Nanobody changes on a mixed greasy and charged face of a bacterial monooxygenase

The target is an antibiotic biosynthesis monooxygenase from Eubacteriales, possibly one domain of a larger protein. The site is awkward because it asks for two kinds of chemistry at once. Its middle is greasy: I2, I4, V6, L88 and I90 on strands, with V62, L71 and L75 on helices. Around that lie charges of both signs, with D59, E63 and E85 negative and K89 and R92 positive. A binder has to fill the greasy part without burying unpaired charge, and it has to put the right sign beside each charged residue.

Everything below, structures and outcomes alike, comes from computer prediction; nothing has been tested at the bench.

Target sequence: MITINVLLKVKAEKEQDYLAFLDDMVQKSRQDDGCLFYDHFRNVKHHNEYIIVENWADDESVEKHNQTTHLKTFLEKIPAYLEEEIVLKISRS

The binder is a nanobody, numbered straight along the chain shown rather than by an antibody scheme.

Starting binder: DVQLQASGGGSVQAGGSLRLSCVASQNKIFRYGNGWYRQVPGSQRERVALILFGYPQYAGSVEGRFTISRDNAKNSIYLQMNNLKPEDSAVYYCRASFDGYYWGQGTQVTVSS

Folding the sequences together gives this model.
Amino acid sequence: MITINVLLKVKAEKEQDYLAFLDDMVQKSRQDDGCLFYDHFRNVKHHNEYIIVENWADDESVEKHNQTTHLKTFLEKIPAYLEEEIVLKISRS
Amino acid sequence: DVQLQASGGGSVQAGGSLRLSCVASQNKIFRYGNGWYRQVPGSQRERVALILFGYPQYAGSVEGRFTISRDNAKNSIYLQMNNLKPEDSAVYYCRASFDGYYWGQGTQVTVSS
């Protein structure tokens, strides 16, 4: 099992558009083959900070996800919503 | 154990080029999050270039001059550094995010005016 945590710090003035964009990304990613968990959470103390928590069955499932149009779109558009670059934390279990 | 070996550093005049290489001891190490960081003595390591999910991301100070790439067959990532400036002088470290963070030993880049 591959766990991926994506940490995001969102520009306050873009937060509403960000949430709509992320909702679409989450919905599509949950349907990708080998997706075991995919959800988006907000920091209760720092309301512009978010995390995507992802669990994937194996490396091949992550590679298929990486080739999807919705992931490519995410990586192209997400910098415009953020105060700083995403932080990526990955583990295997 | 996962081991990363960085190489390709050296001395070059401003405007010159260098290519850094980082080889992992195991396959699949560079599949997720990987990249290059640099450090000047007395400072924290700063991010230079990353490959996130197969897509390159660059620090603003190096965009247009540096190119990161990955060769999965060789378990390697590379940093092509063009139009080097004295402020690019640092120890360059490769990193992989796999089941933890793994760092290379670093390779010195020195750019003279």

In the starting model, binder K28 and R31 in CDR1 sit by target D59, and Y32 reaches D59, I2, V62 and I90. In CDR2, F53 lies in the greasy middle and Y55 reaches N66. Framework R47 pairs with E85. In CDR3, F98 rests on R92 and Y101 bonds to the backbone of L88. Each round below is compared with the current lead, meaning the best design so far.

Round 1. The changes are R31Y/Y32V/Y55D, two in CDR1 and one in CDR2. Together they are predicted to be harmful, so the start remains the current lead. Before the changes, R31 lies against D59, Y32 hydrogen-bonds to D59 and covers I2, V62 and I90, and Y55 bonds to the backbone of N66 while touching K72 and L75. The model can't place the variant reliably, so there are no new contacts to read. One likely cost is Y55D, which puts a negative charge near greasy L75, but the three changes can't be separated.

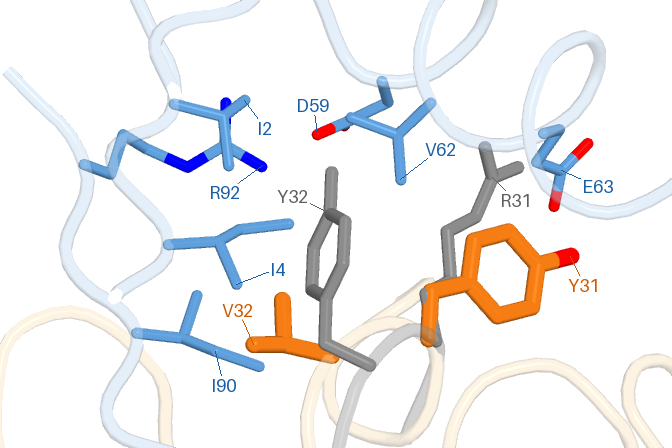
Close-up of R31Y and Y32V, with the variant laid onto the earlier design's pose; old side chains are gray, new ones orange, and target residues, including D59, V62, I90 and R92, blue. Each close-up shows one of several predicted models, with close polar atoms joined by dashes; the text goes by what most predictions agree on, which may be fewer bonds.

Round 2. The change is K28D in CDR1. It is expected to enhance affinity, and D28 is carried forward in the new lead. K28 forms a salt bridge with target D59; D28 forms one with R92 instead. Nearby, F98 now also touches I90 and S91, and the backbone of D99 bonds to that of I90, while Y32 leaves I2 and Y101 loses its bond to L88. The likely reason is charge: a negative side chain suits the neighborhood of R92.

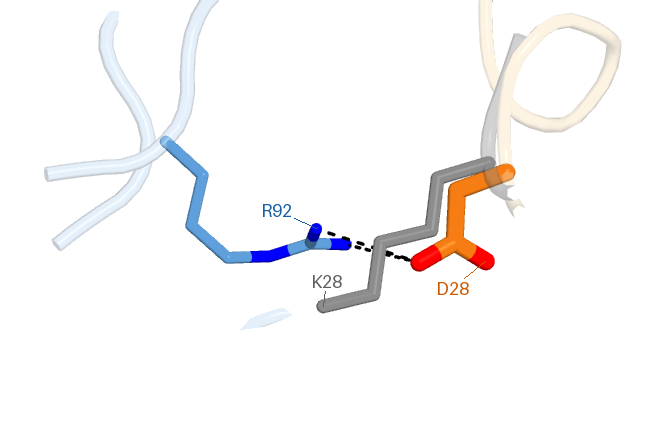
Close-up of K28D, with the old binder laid onto the new pose and target R92 drawn.

Round 3. The change is S97A in CDR3. It is predicted to be harmless, with no real difference either way, and the lead keeps S97. The serine makes only slight contact with L88, K89 and I90. With alanine, the backbone at 97 bonds to the backbone of I90. Both side chains are small, which probably explains why so little changes.

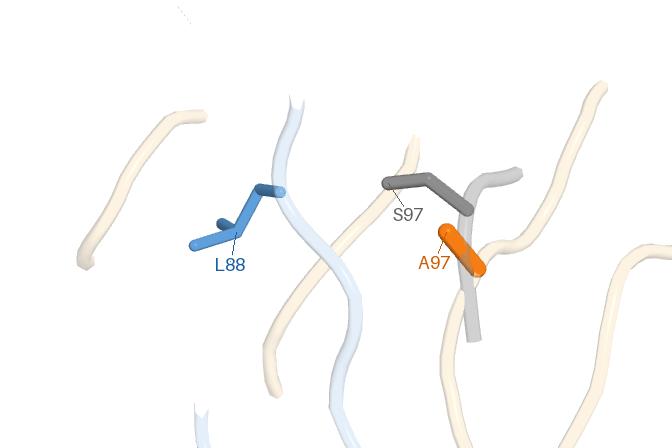
Close-up of S97A, with target L88 drawn.

Round 4. The change is D28E, one carbon longer with the same charge. It too is predicted to be harmless, and D28 stays in the lead. E28 keeps the salt bridge with R92 but also comes near D59, which is likewise negative, while binder R31 picks up a salt bridge with D59. Keeping the charge that R92 favors probably matters more here than the extra length.

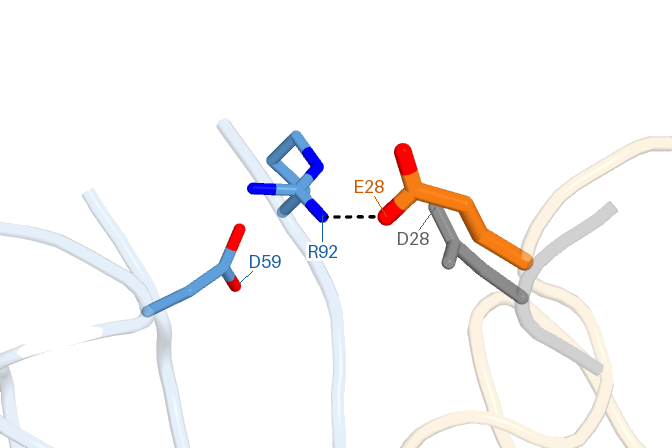
Close-up of D28E, with target D59 and R92 drawn.

Round 5. The change is G33F in CDR1. The prediction is again neutral, so it counts as harmless and G33 stays. Glycine hardly meets L88, whereas F33 lies against it, a sensible greasy match. S97 and Y101 also gain side-chain bonds to the backbone of L88, and Y55 leaves N66. The added contacts look favorable, yet they don't translate into a better prediction.

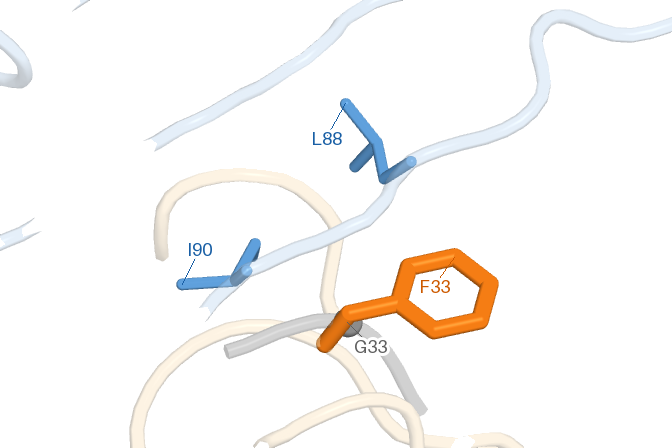
Close-up of G33F, with target L88 and I90 drawn.

Round 6. The changes are R31S/N34D/F98L, two in CDR1 and one in CDR3. As a set they are expected to enhance affinity greatly, and all three are carried forward. In the previous lead, R31 has a salt bridge with E63 but also sits close to R92, which has the same charge. S31 gives up that salt bridge and rests on I90. L98 keeps the contacts F98 had with I90, S91 and R92, and residue 34 has no steady target contact before or after. Relief of the R31 and R92 repulsion may contribute, but no single change can take the credit. D28 now reaches R92 through a backbone bond instead of its salt bridge, and F30 gains a backbone bond to R92 as well.

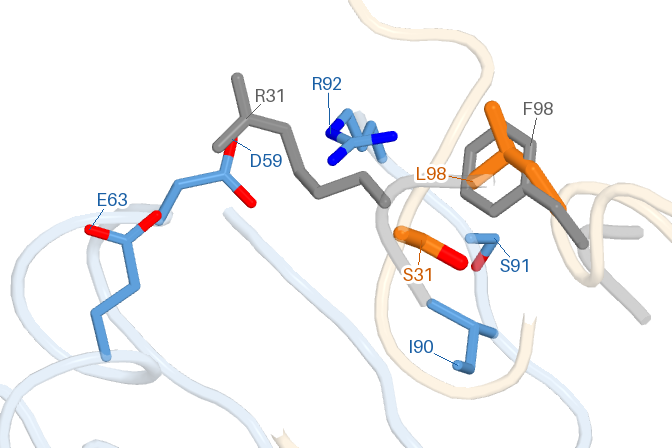
Close-up of R31S and F98L, with target D59, E63, I90, S91 and R92 drawn.

Round 7. The change is L98Y in CDR3. This one is expected to reduce affinity, so L98 stays. Leucine touches I90, S91 and R92; tyrosine keeps S91 and R92 but loses I90, and the backbone bond from F30 to R92 disappears too. Leucine is the greasier of the two, which probably suits I90 better.

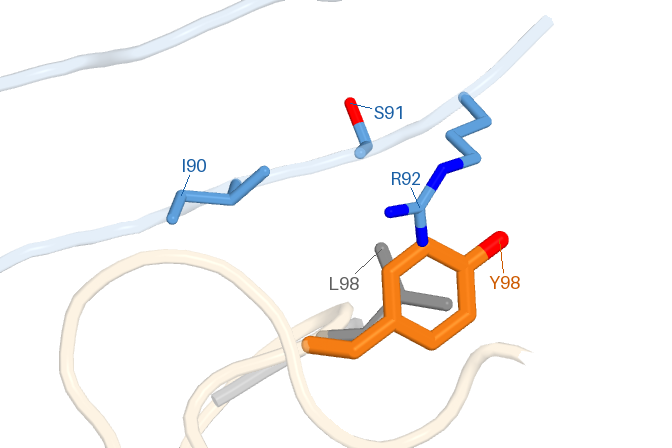
Close-up of L98Y, with target I90, S91 and R92 drawn.

Round 8. The changes are F30Y/Y32H, both in CDR1. The pair is predicted to be very harmful, and the lead is unchanged. Y32 had bonded to D59 and covered V62 and I90; H32 keeps only I90. Y30 has no steady contact, where F30 had a backbone bond to R92. S31 and L98 also lose their hold on I90, and a new bond from Y37 to E85 doesn't make up for it. Histidine is smaller and more polar than tyrosine, a likely handicap beside V62, though the round doesn't isolate either change.

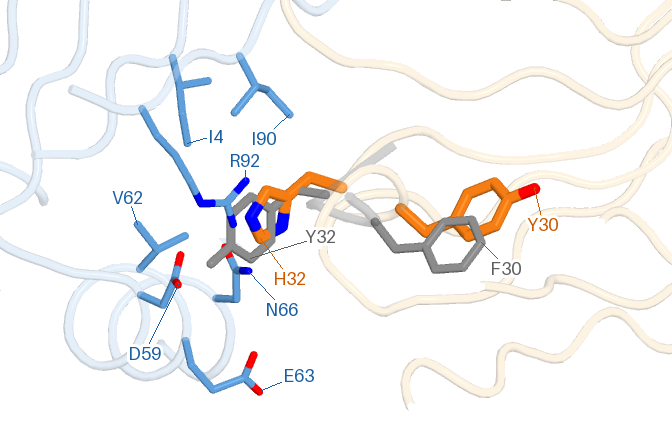
Close-up of F30Y and Y32H, with target residues including D59, V62, I90 and R92 drawn.

Round 9. The change is S97R in CDR3. It is expected to reduce affinity severely, and S97 stays. The serine only grazes I90, and the model finds no dependable position for the arginine variant. A long, charged side chain probably fits poorly where a small one sits near a greasy residue.

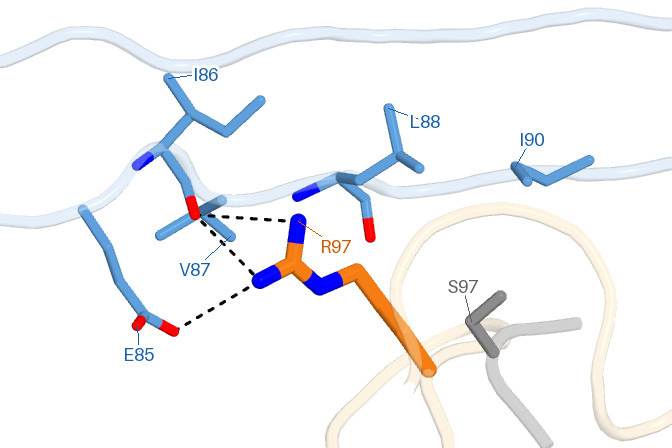
Close-up of S97R, with target E85, I86, V87, L88 and I90 drawn.

Round 10. The changes are G33A/S97T, in CDR1 and CDR3. Together they are predicted to be harmful, and neither is kept. Both new side chains make only light contact, A33 with L88 and T97 with I90, much like the residues they replace. The losses are elsewhere: F30's backbone bond to R92, S31 on I90 and L52 on L88, against a gain of Y55 on N66. The contacts don't show which change is responsible.

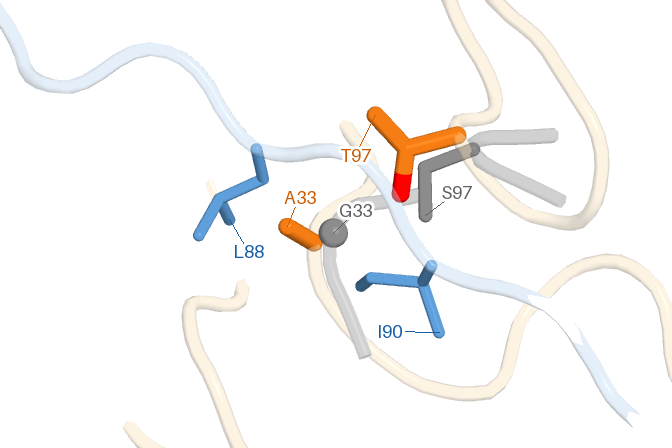
Close-up of G33A and S97T, with target L88 and I90 drawn.

Round 11. The changes are Y32R/S97R/L98K, which bring three positive charges into CDR1 and CDR3. The set is predicted to be very harmful, and the lead stands. Y32 and L98 had covered I90 between them, with Y32 also bonding to D59 and L98 touching R92. No trustworthy pose emerges for the variant. S97R alone already gave a similar result in round 9, so the other two changes can't be judged here; positive charge near R92 is at least an unpromising match.

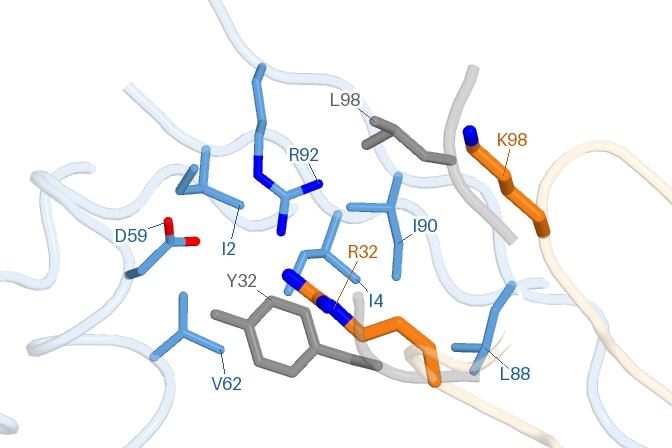
Close-up of Y32R and L98K, with target residues including D59, V62, L88, I90 and R92 drawn.

Round 12. The changes are Y55V/S97A, in CDR2 and CDR3. The pair is expected to enhance affinity, and both changes join the lead. Y55 had bonded to the backbone of N66 and touched L71 and L75; V55 keeps only L75. A97 grazes L88 and I90. R47, L52 and F53 each lose a contact as well, so the contact list doesn't explain the gain. Valine is a natural greasy partner for L75, and S97A was neutral in round 3, but that was on an earlier lead and the credit stays shared.

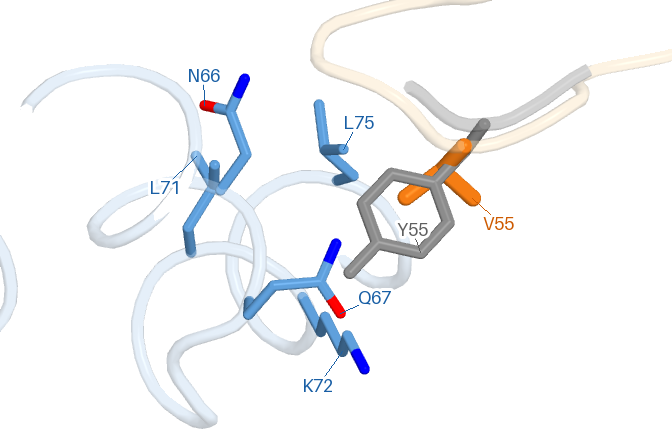
Close-up of Y55V, with target N66, Q67, L71, K72 and L75 drawn.

Round 13. The changes are D28I/F30L/G100R, two in CDR1 and one in CDR3. Together they are expected to reduce affinity, and none is kept. D28 had touched R92 and bonded to it through its backbone; I28 has no steady contact. L30 rests on D59 and R92 but lacks F30's backbone bond, and R100 touches nothing steadily. Y32 also loses its bond to D59. Swapping a negative side chain for a greasy one near R92 is a plausible cost, still tangled with the other two changes.

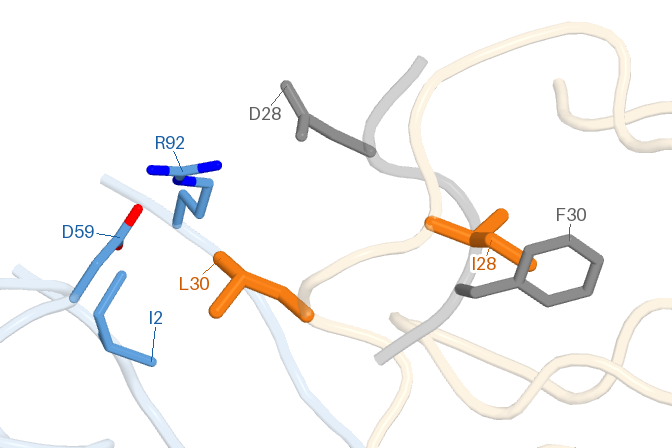
Close-up of D28I and F30L, with the old binder laid onto the new pose and target I2, D59 and R92 drawn.

Round 14. The change is F53I in CDR2. It is predicted to be very harmful, so F53 stays. F53 lies against I4, L71, L75 and L88, in the greasy heart of the site, and the model can't settle on a pose with isoleucine. Isoleucine is greasy too, but it is smaller and has no aromatic ring, so it probably fills this space less well.

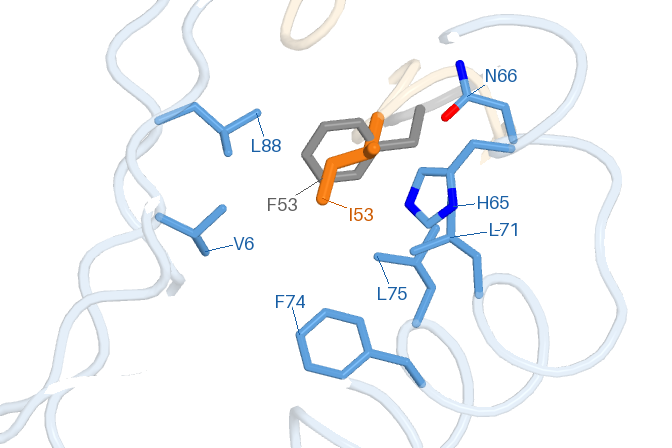
Close-up of F53I, with target V6, H65, N66, L71, F74, L75 and L88 drawn.

Round 15. The change is G100E in CDR3. It is expected to enhance affinity, and E100 is carried forward. Neither residue has much to do with the target directly: G100 grazes L88, and E100 has no steady contact. Its neighbors shift, with Y101 now on V87 and L88 and the backbone of L98 bonding to that of I90, while L98's side chain leaves I90. Any benefit is probably indirect. Some of the same shifts appeared in round 13, which fared worse, so they don't settle the reason.

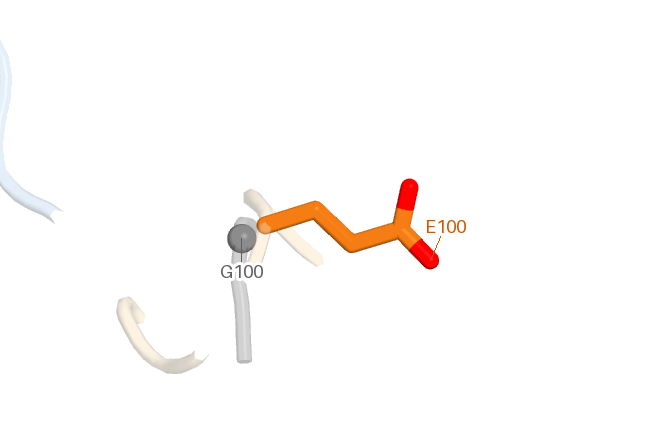
Close-up of G100E, with no target residue close enough to be drawn.

Round 16. The change is D28I, this time alone. It is predicted to be harmful, and D28 stays. The aspartate's contact with R92 and its backbone bond there both vanish, and S31 leaves I90. Isoleucine offers no charge to R92, the likely reason. This also makes D28I a probable contributor to round 13.

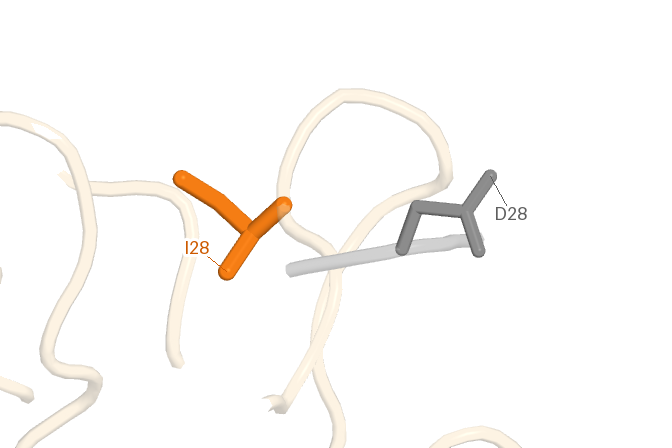
Close-up of D28I, with the old binder laid onto the new pose and no target residue close enough to be drawn.

Round 17. The change is D28E, repeated on the newer lead. It is predicted to be harmless, as in round 4, and D28 is retained. E28 keeps both the backbone bond to R92 and the contact with it. The two acids share a charge, which fits their near-equal standing.

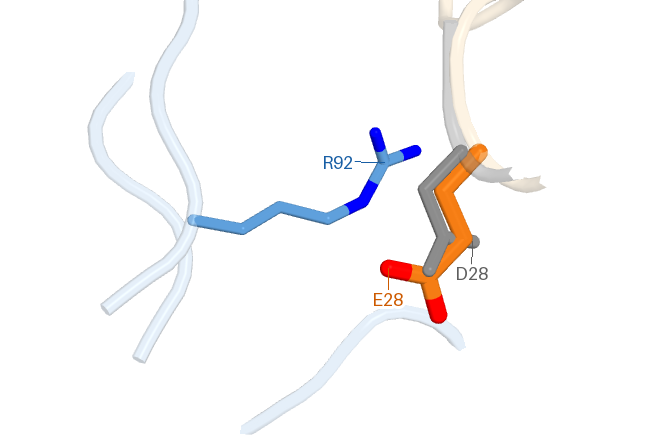
Close-up of D28E, with target R92 drawn.

Round 18. The change is S31Y in CDR1. It is expected to reduce affinity greatly, so S31 stays. S31 rests on I90; Y31 instead bonds to D59 and lies against D59 and R92. Y32 loses its own bond to D59, and Y101 leaves L88. Tyrosine's bulk may crowd its neighbors, since its new contacts alone would suggest a gain.

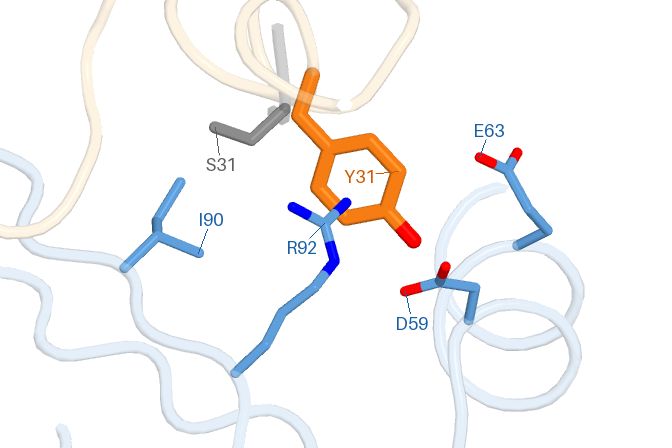
Close-up of S31Y, with target D59, E63, I90 and R92 drawn.

The best design overall is the lead from round 15, which carries K28D/R31S/N34D/Y55V/S97A/F98L/G100E. It is predicted to bind far better than the start, with a confidently modelled interface.

Final binder: DVQLQASGGGSVQAGGSLRLSCVASQNDIFSYGDGWYRQVPGSQRERVALILFGVPQYAGSVEGRFTISRDNAKNSIYLQMNNLKPEDSAVYYCRAALDEYYWGQGTQVTVSS

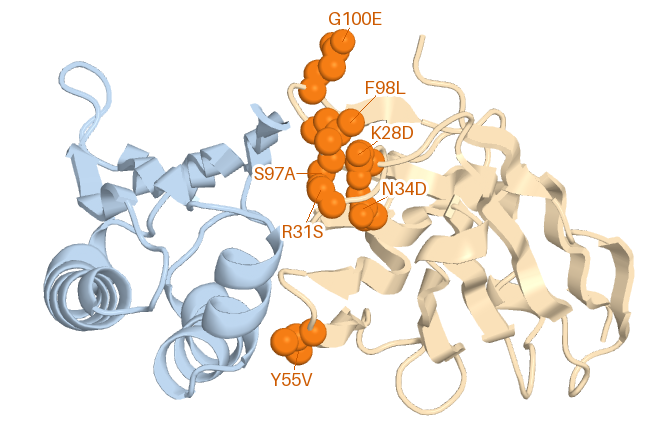
The whole final complex, with the target pale blue, the binder pale orange, and the side chains that differ from the start shown as orange spheres.

What this target wants, as far as the predictions go, is a greasy, aromatic center with carefully matched edges. F53 looks like the anchor among I4, L71, L75 and L88, and even isoleucine is a poor substitute. Y32 covers V62 and I90 while bonding to D59; every replacement fared worse, though always alongside other changes. Y101, on V87 and L88, was never varied.

At the edge, position 28 favors a negative side chain near R92: D and E perform alike, and I does not. Position 31 favors small S over bulky Y, while the move away from R was only tested within a group. Position 97 accepts S or A but not R, and T lost only in a pair. Position 98 favors L over Y for its fit to I90. V at 55 suits L75, with its credit shared, and E at 100 helps for reasons the contacts leave open. N34D came along in a successful group and touches nothing, so its value is unknown.

The predictions favor avoiding positive charge beside R92, long charged side chains at 97, and extra bulk at 31. They also warn against counting contacts: G33F added several for no gain, and S31Y gained a bond and still lost.